User: The target is coenzyme PQQ synthesis protein D (PqqD): MSKSNDVLDIVFKITDGLEYEVAENSVVTILEKQDHKIQKFFRKLKARIPKYKKIELDEYSSFVFLQIDGQRTVREIGKNLEAKYGEESHPLYERLLVFLNHIEVNCHYIERLDI

The starting design is a 75-residue minibinder: DEALKTKDPAAYERHADKFLNRIVRIIRRLRRQGYSEEEIKEIVKRRLRRYYPGFGVSEELIDVLADLLMEEAMQ

Predicted structure:
């Protein structure tokens, strides 16, 4: 309990310079820039590739992402998840922590704030 | 080319969701079989380590997840 409480007090921010779009229905799409060398290669072939790789988040992921503001703790985000989704959000903090860890460590979309 | 690593955070969450719910069921079964809480926690931590090898999942996070899952599995 005490160790889990410490993790639930972590605050994250969106990585500086991350580009994303928010649709009218609040769905988030992450815009990842494509490799500059790959873009130049395809332009020489007159092939069209987009400047951005679009990664559309689902409703759950979008809701969590939009709450990451450099002030809300994991605990507060979890309370909002439960208020919105009820039992559909369970196991509540386990799913939230796994998701946050993934987008922090594997995707680099967010950073945890120390002190 | 790891699709879960780079492309689709929602797919990663859905795979983890299935896995985490399976762990809750395992905890309940082990409790019915008479395992101690300490024994169950160590079993859960071993399964978490196998699922998340080397992708930035610290021992601190694994310990926290195990505690939360054991609470989730309580009656």

Where do they meet?

Expert: The binder's first and third helices lie against the target helix carrying E94, R95, V98 and H102. The first also reaches target L57 and D58, and the third reaches target S4 and V7. All structures and binding outcomes here are computational estimates, and none has been measured.

User: With this as the template, what do P9V, Y12T, F55T and L65Y do?

Expert: Computed binding drops sharply. Binder L65 originally nestles against target E94, L97 and V98, and binder Y12 against V98 and H102. Tyrosine may crowd the first spot and threonine underfill the second, but the variant has no reliable pose to show it.

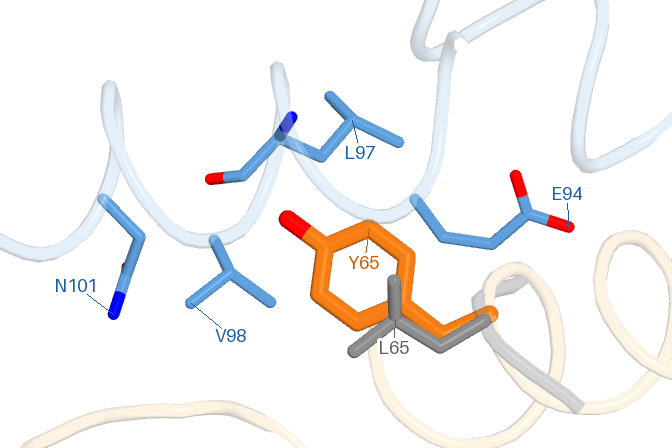
L65Y overlaid on the template pose near target E94, L97, V98 and N101, with the old side chain gray, the new orange and the target blue. Each close-up shows one of several predicted models, with close polar atoms joined by dashes; the text counts only contacts that most of the models share.

User: What about K5E, A10L, Y12F and Y52R?

Expert: Predicted binding is reduced. Binder positions 10 and 12 keep their partners and position 5 has none, but R52 loses the tyrosine's contact with target V98. Uncovering that hydrophobic residue is one plausible cause. Binder E13 also leaves target F99.

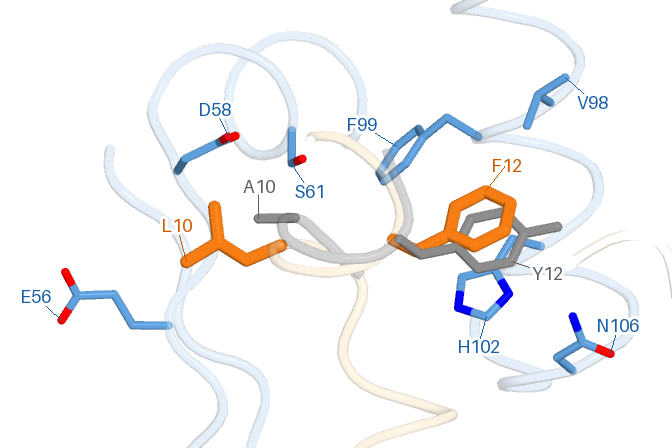
Y12F and A10L near target D58, V98, F99 and H102.

User: And V64W alone?

Expert: This variant is far less likely to bind, by the model. Binder V64 fits against target K3, S4 and V7. With tryptophan, no convincing complex forms, suggesting too little room for its rings.

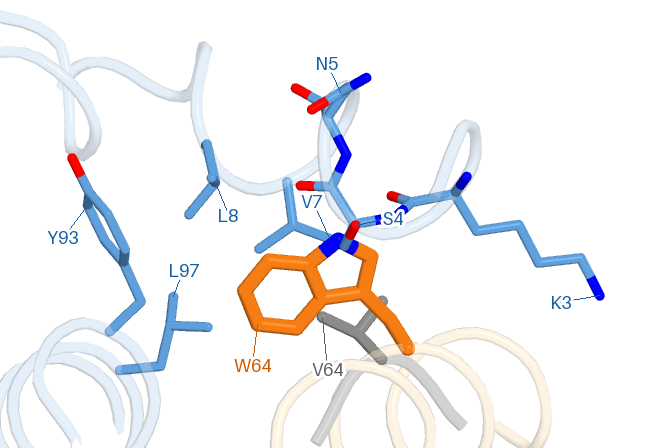
V64W overlaid on the template pose near target K3, S4 and V7.

User: How do P9I and Y12F fare?

Expert: Predicted affinity rises, and this becomes the template. Binder I9 keeps target L57 and trades I103 for F99 and Y109, while binder F12 stays on V98 and H102. Binder T6 gains a backbone hydrogen bond to target H102. Hydrophobic packing may be better, though neither mutation is isolated.

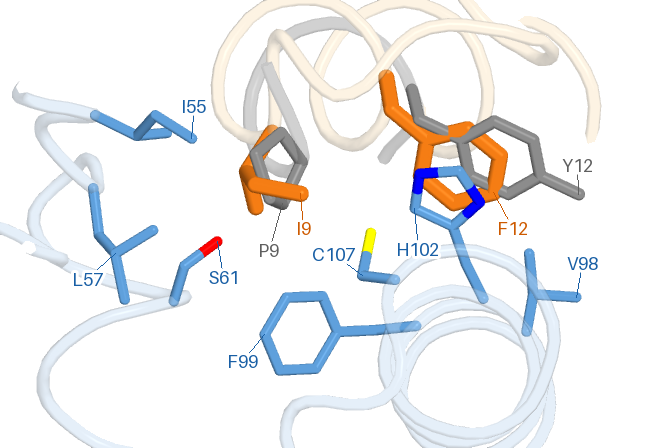
P9I and Y12F near target L57, V98, F99 and H102.

User: What happens with L20K and G56S?

Expert: Computed binding goes down steeply. Binder L20 rests against target E94 and R95, whereas lysine only grazes E94. Binder position 56 loses its light contacts, and the first helix loses packing against target D58 and Y60. Leucine probably covers the nonpolar stems of E94 and R95 better, although serine could also disturb the loop.

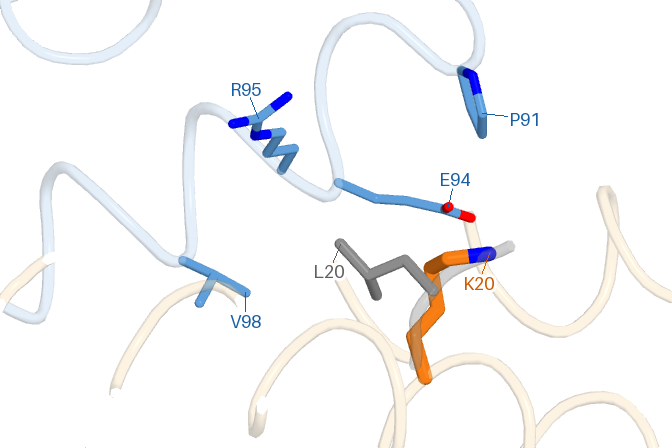
L20K near target P91, E94, R95 and V98.

User: And F12S, E13R, L20Y and E72I?

Expert: Predicted binding is greatly reduced, and no dependable pose emerges. In the template, binder E13 forms a salt bridge with target R95, binder E72 hydrogen-bonds to H90, and binder F12 covers V98 and H102. Arginine might repel R95, but any of these mutations could contribute.

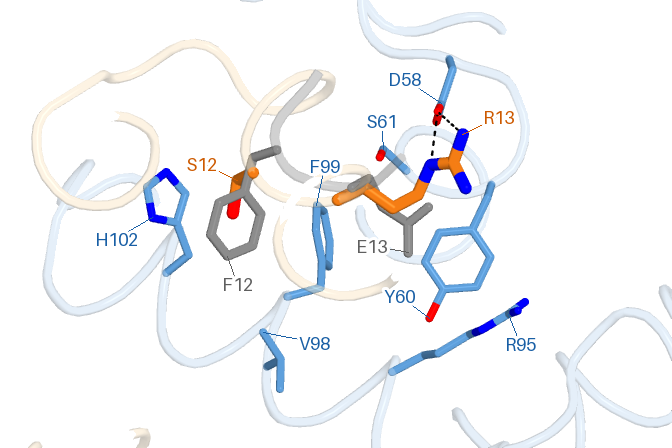
E13R and F12S near target D58, R95, V98 and H102.

User: What do F12Y and L65H give?

Expert: Predicted affinity falls a long way, leaving the placement uncertain. The starting design accommodates Y12, so suspicion rests on L65H, which brings a polar ring to hydrophobic target L97 and V98.

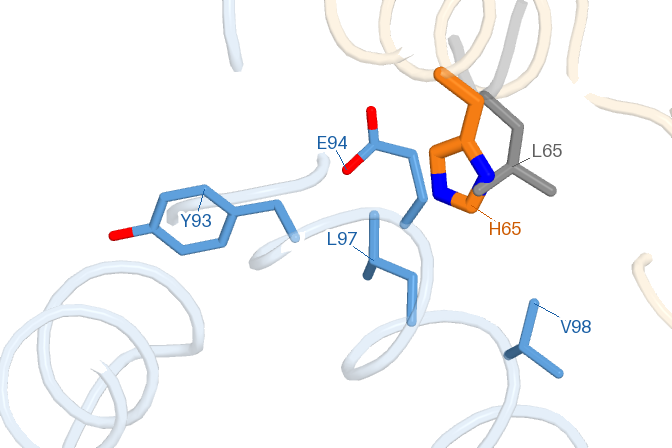
L65H near target E94, L97 and V98.

User: How about I9Y?

Expert: Computed binding goes down markedly. The tyrosine keeps target L57 and F99, loses Y109, and adds I55 and H102. These contacts don't explain the drop, though a bulky phenol may fit poorly here.

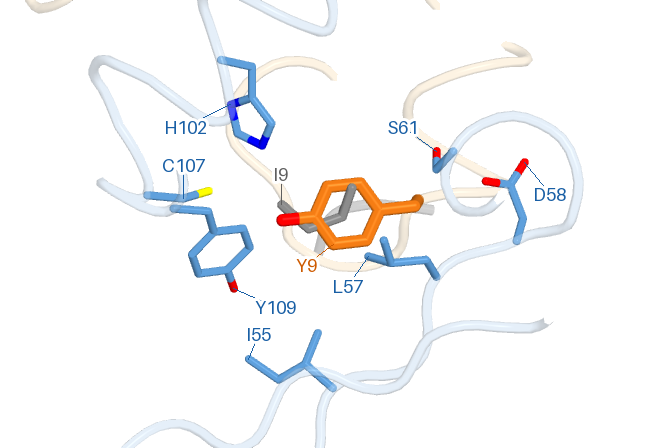
I9Y near target I55, L57, H102 and Y109.

User: And Y52F with L61M?

Expert: By the model, this variant is less likely to bind. Binder F52 still meets target V98, but binder M61 only skims L97 and N101, where leucine sits snugly. Binder T6 also loses its hydrogen bond. Looser packing or the missing tyrosine hydroxyl could be responsible.

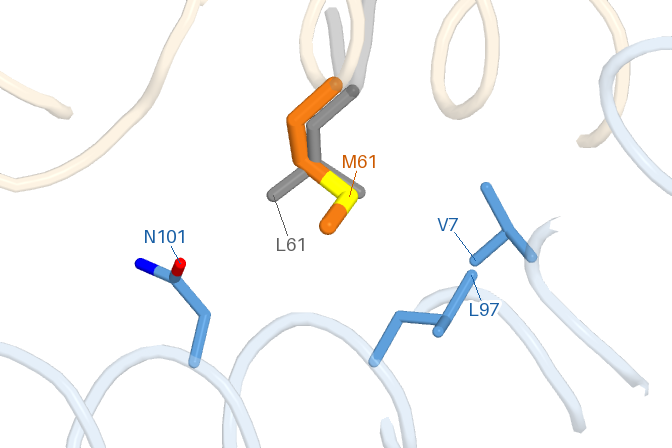
L61M near target V7, L97 and N101.

User: What comes of K7Y, G56E, V57N and L69H?

Expert: Predicted binding is severely reduced, with no trustworthy arrangement. Tyrosine cannot keep binder K7's salt bridge to target E32, and histidine may spoil binder L69's fit against target P91 and E94. Positions 56 and 57 only brush the target in the template, but could influence loop shape.

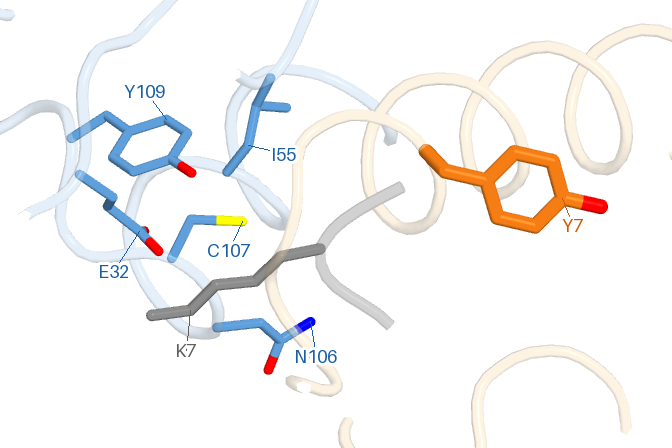
K7Y overlaid on the template pose near target E32, I55 and C107.

User: What does F55V do?

Expert: Predicted binding is essentially unchanged, so the template stays. Binder F55 leans on target N106, while valine just reaches V105. The ring seems dispensable.

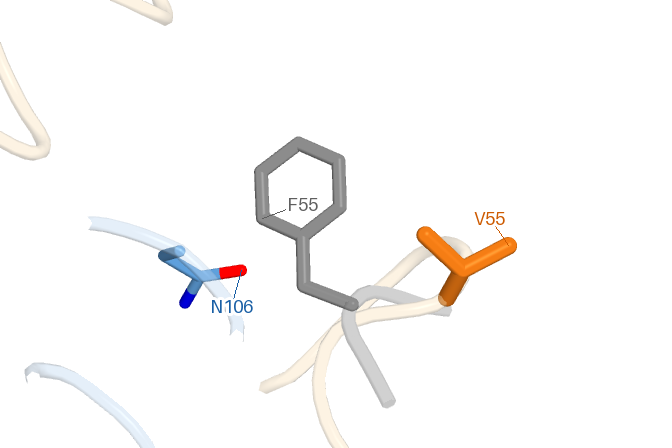
F55V beside target N106.

User: And K7Y by itself?

Expert: Predicted affinity falls sharply. Binder K7 lies along target E32 and I55 and pairs with E32's charge, whereas tyrosine finds no lasting partner. The hydrogen bond from binder T6 to target H102 also disappears, so lysine may help position this loop.

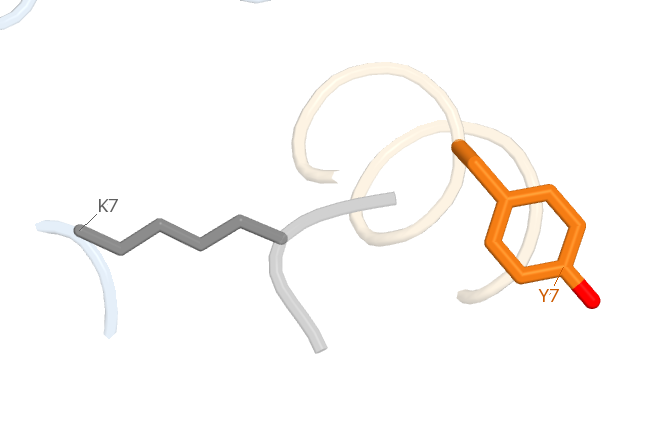
K7Y, with the old binder overlaid on the new pose and no target residue near enough to draw.

User: What follows from F12Y, D17W, N21D and E72W?

Expert: Computed binding goes far down, and the binder has no clear position. In the template, binder D17 pairs with target R95, while binder E72 sits against target H90 and P91, which binder N21 also grazes. Two bulky tryptophans may crowd this region, but the mutations' effects can't be separated.

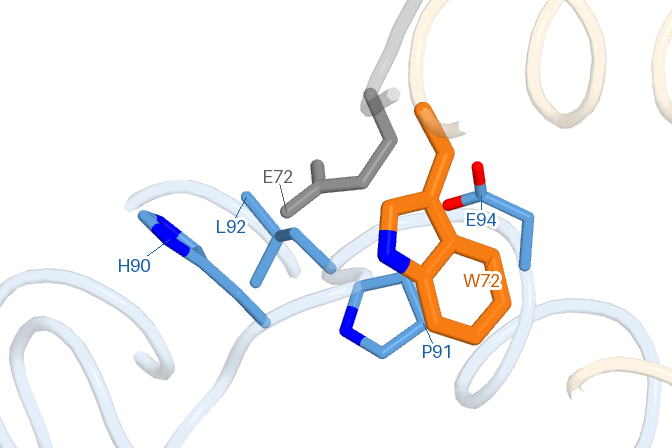
E72W near target H90, P91, L92 and E94.

User: What about D17A?

Expert: Computed binding goes up, making this the template. Binder D17's salt bridge with target R95 is gone, yet alanine still sits against that arginine. Perhaps the charge pair doesn't repay the cost of stripping water from aspartate, or alanine steadies the helix.

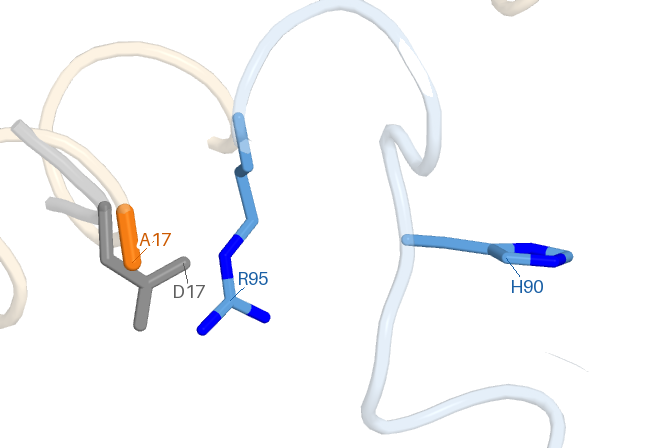
D17A near target H90 and R95.

User: How do I9P, F12Y, A16S and K18R fare?

Expert: Predicted binding is improved, and this variant takes over as the template. Positions 9 and 12 return to their starting residues. Binder P9 keeps target L57 and exchanges F99 and Y109 for I55, while binder Y12 keeps H102 but leaves V98. Binder S16, like the alanine before it, only brushes V98, and position 18 still has no partner. Binder K7 gives up its salt bridge with target E32 and settles against H102 with a backbone hydrogen bond. That rearrangement may help, but no single mutation can be credited.

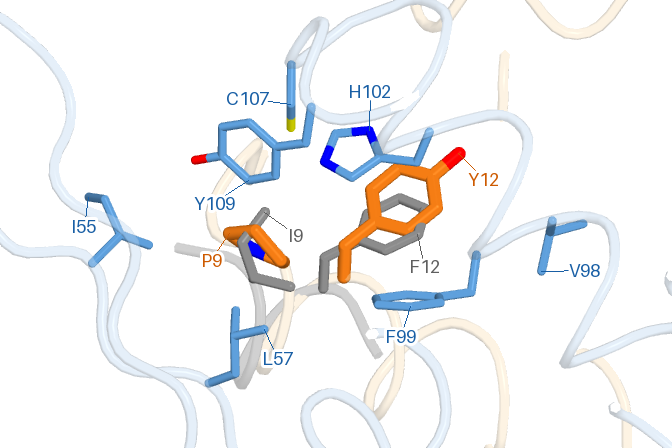
I9P and F12Y near target I55, L57, V98 and H102.

User: And A10Y, Y12T, E13M and A17D?

Expert: Predicted affinity falls steeply, and the binder shifts. Binder position 10 moves from target D58 to H102 and C107, binder T12 loses H102, and binder M13 meets V98 and F99 but cannot keep glutamate's salt bridge to R95. Binder D17 touches target R95 without replacing that bridge, and binder K7 lets go of H102. Losing these anchors could explain the fall, as could the return of aspartate at 17.

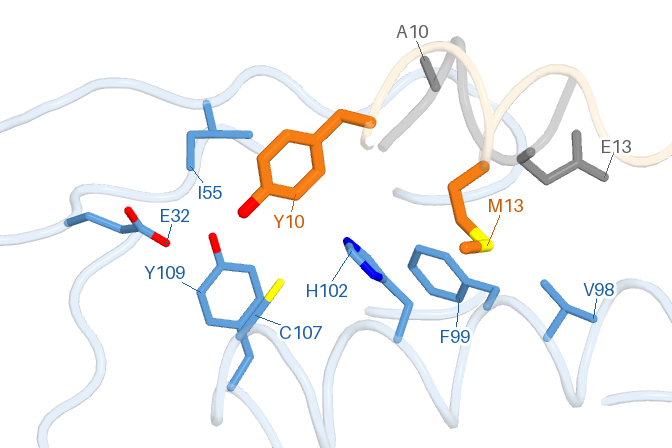
A10Y and E13M near target V98, F99, H102 and C107, with the old binder overlaid on the new pose.

User: Which design ranks highest overall?

Expert: The variant made by I9P, F12Y, A16S and K18R. It differs from the start only by A16S, D17A and K18R, yet its predicted binding is greatly improved and its interface is modelled with confidence.

Its sequence is: DEALKTKDPAAYERHSARFLNRIVRIIRRLRRQGYSEEEIKEIVKRRLRRYYPGFGVSEELIDVLADLLMEEAMQ

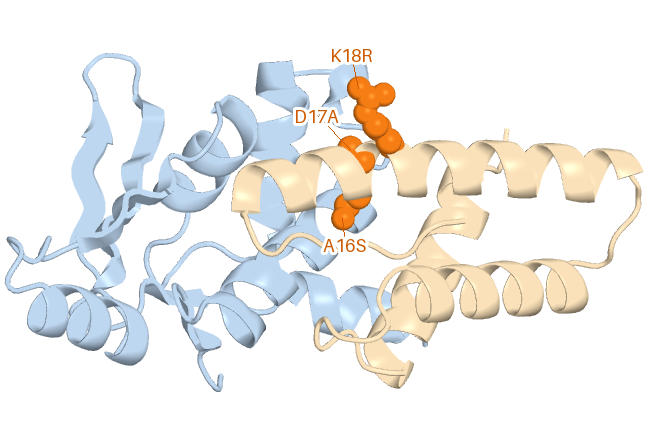
The whole final complex, with the target pale blue, the binder pale orange and the side chains that differ from the start as orange spheres.

User: What does this target want from a binder?

Expert: The predictions favor moderately sized nonpolar side chains along the target's P91 to N101 stretch, supplied by binder L20, L61, L65 and L69, with Y52 covering target V98 and a compact V64 beside target S4 and V7. On the binder's first helix, they favor proline or isoleucine at 9 against target L57, an aromatic ring at 12 against H102, glutamate at 13 to pair with R95, and alanine over aspartate at 17. Lysine suits binder position 7, where it can reach target E32 or H102, while position 55 tolerates valine.

The clearest things to avoid, each seen alone, are tyrosine at binder position 7 or 9 and tryptophan at 64. Variants with several mutations also argue, less firmly, against small polar residues at 12 and against charged, polar or bulky aromatic replacements for the interface leucines.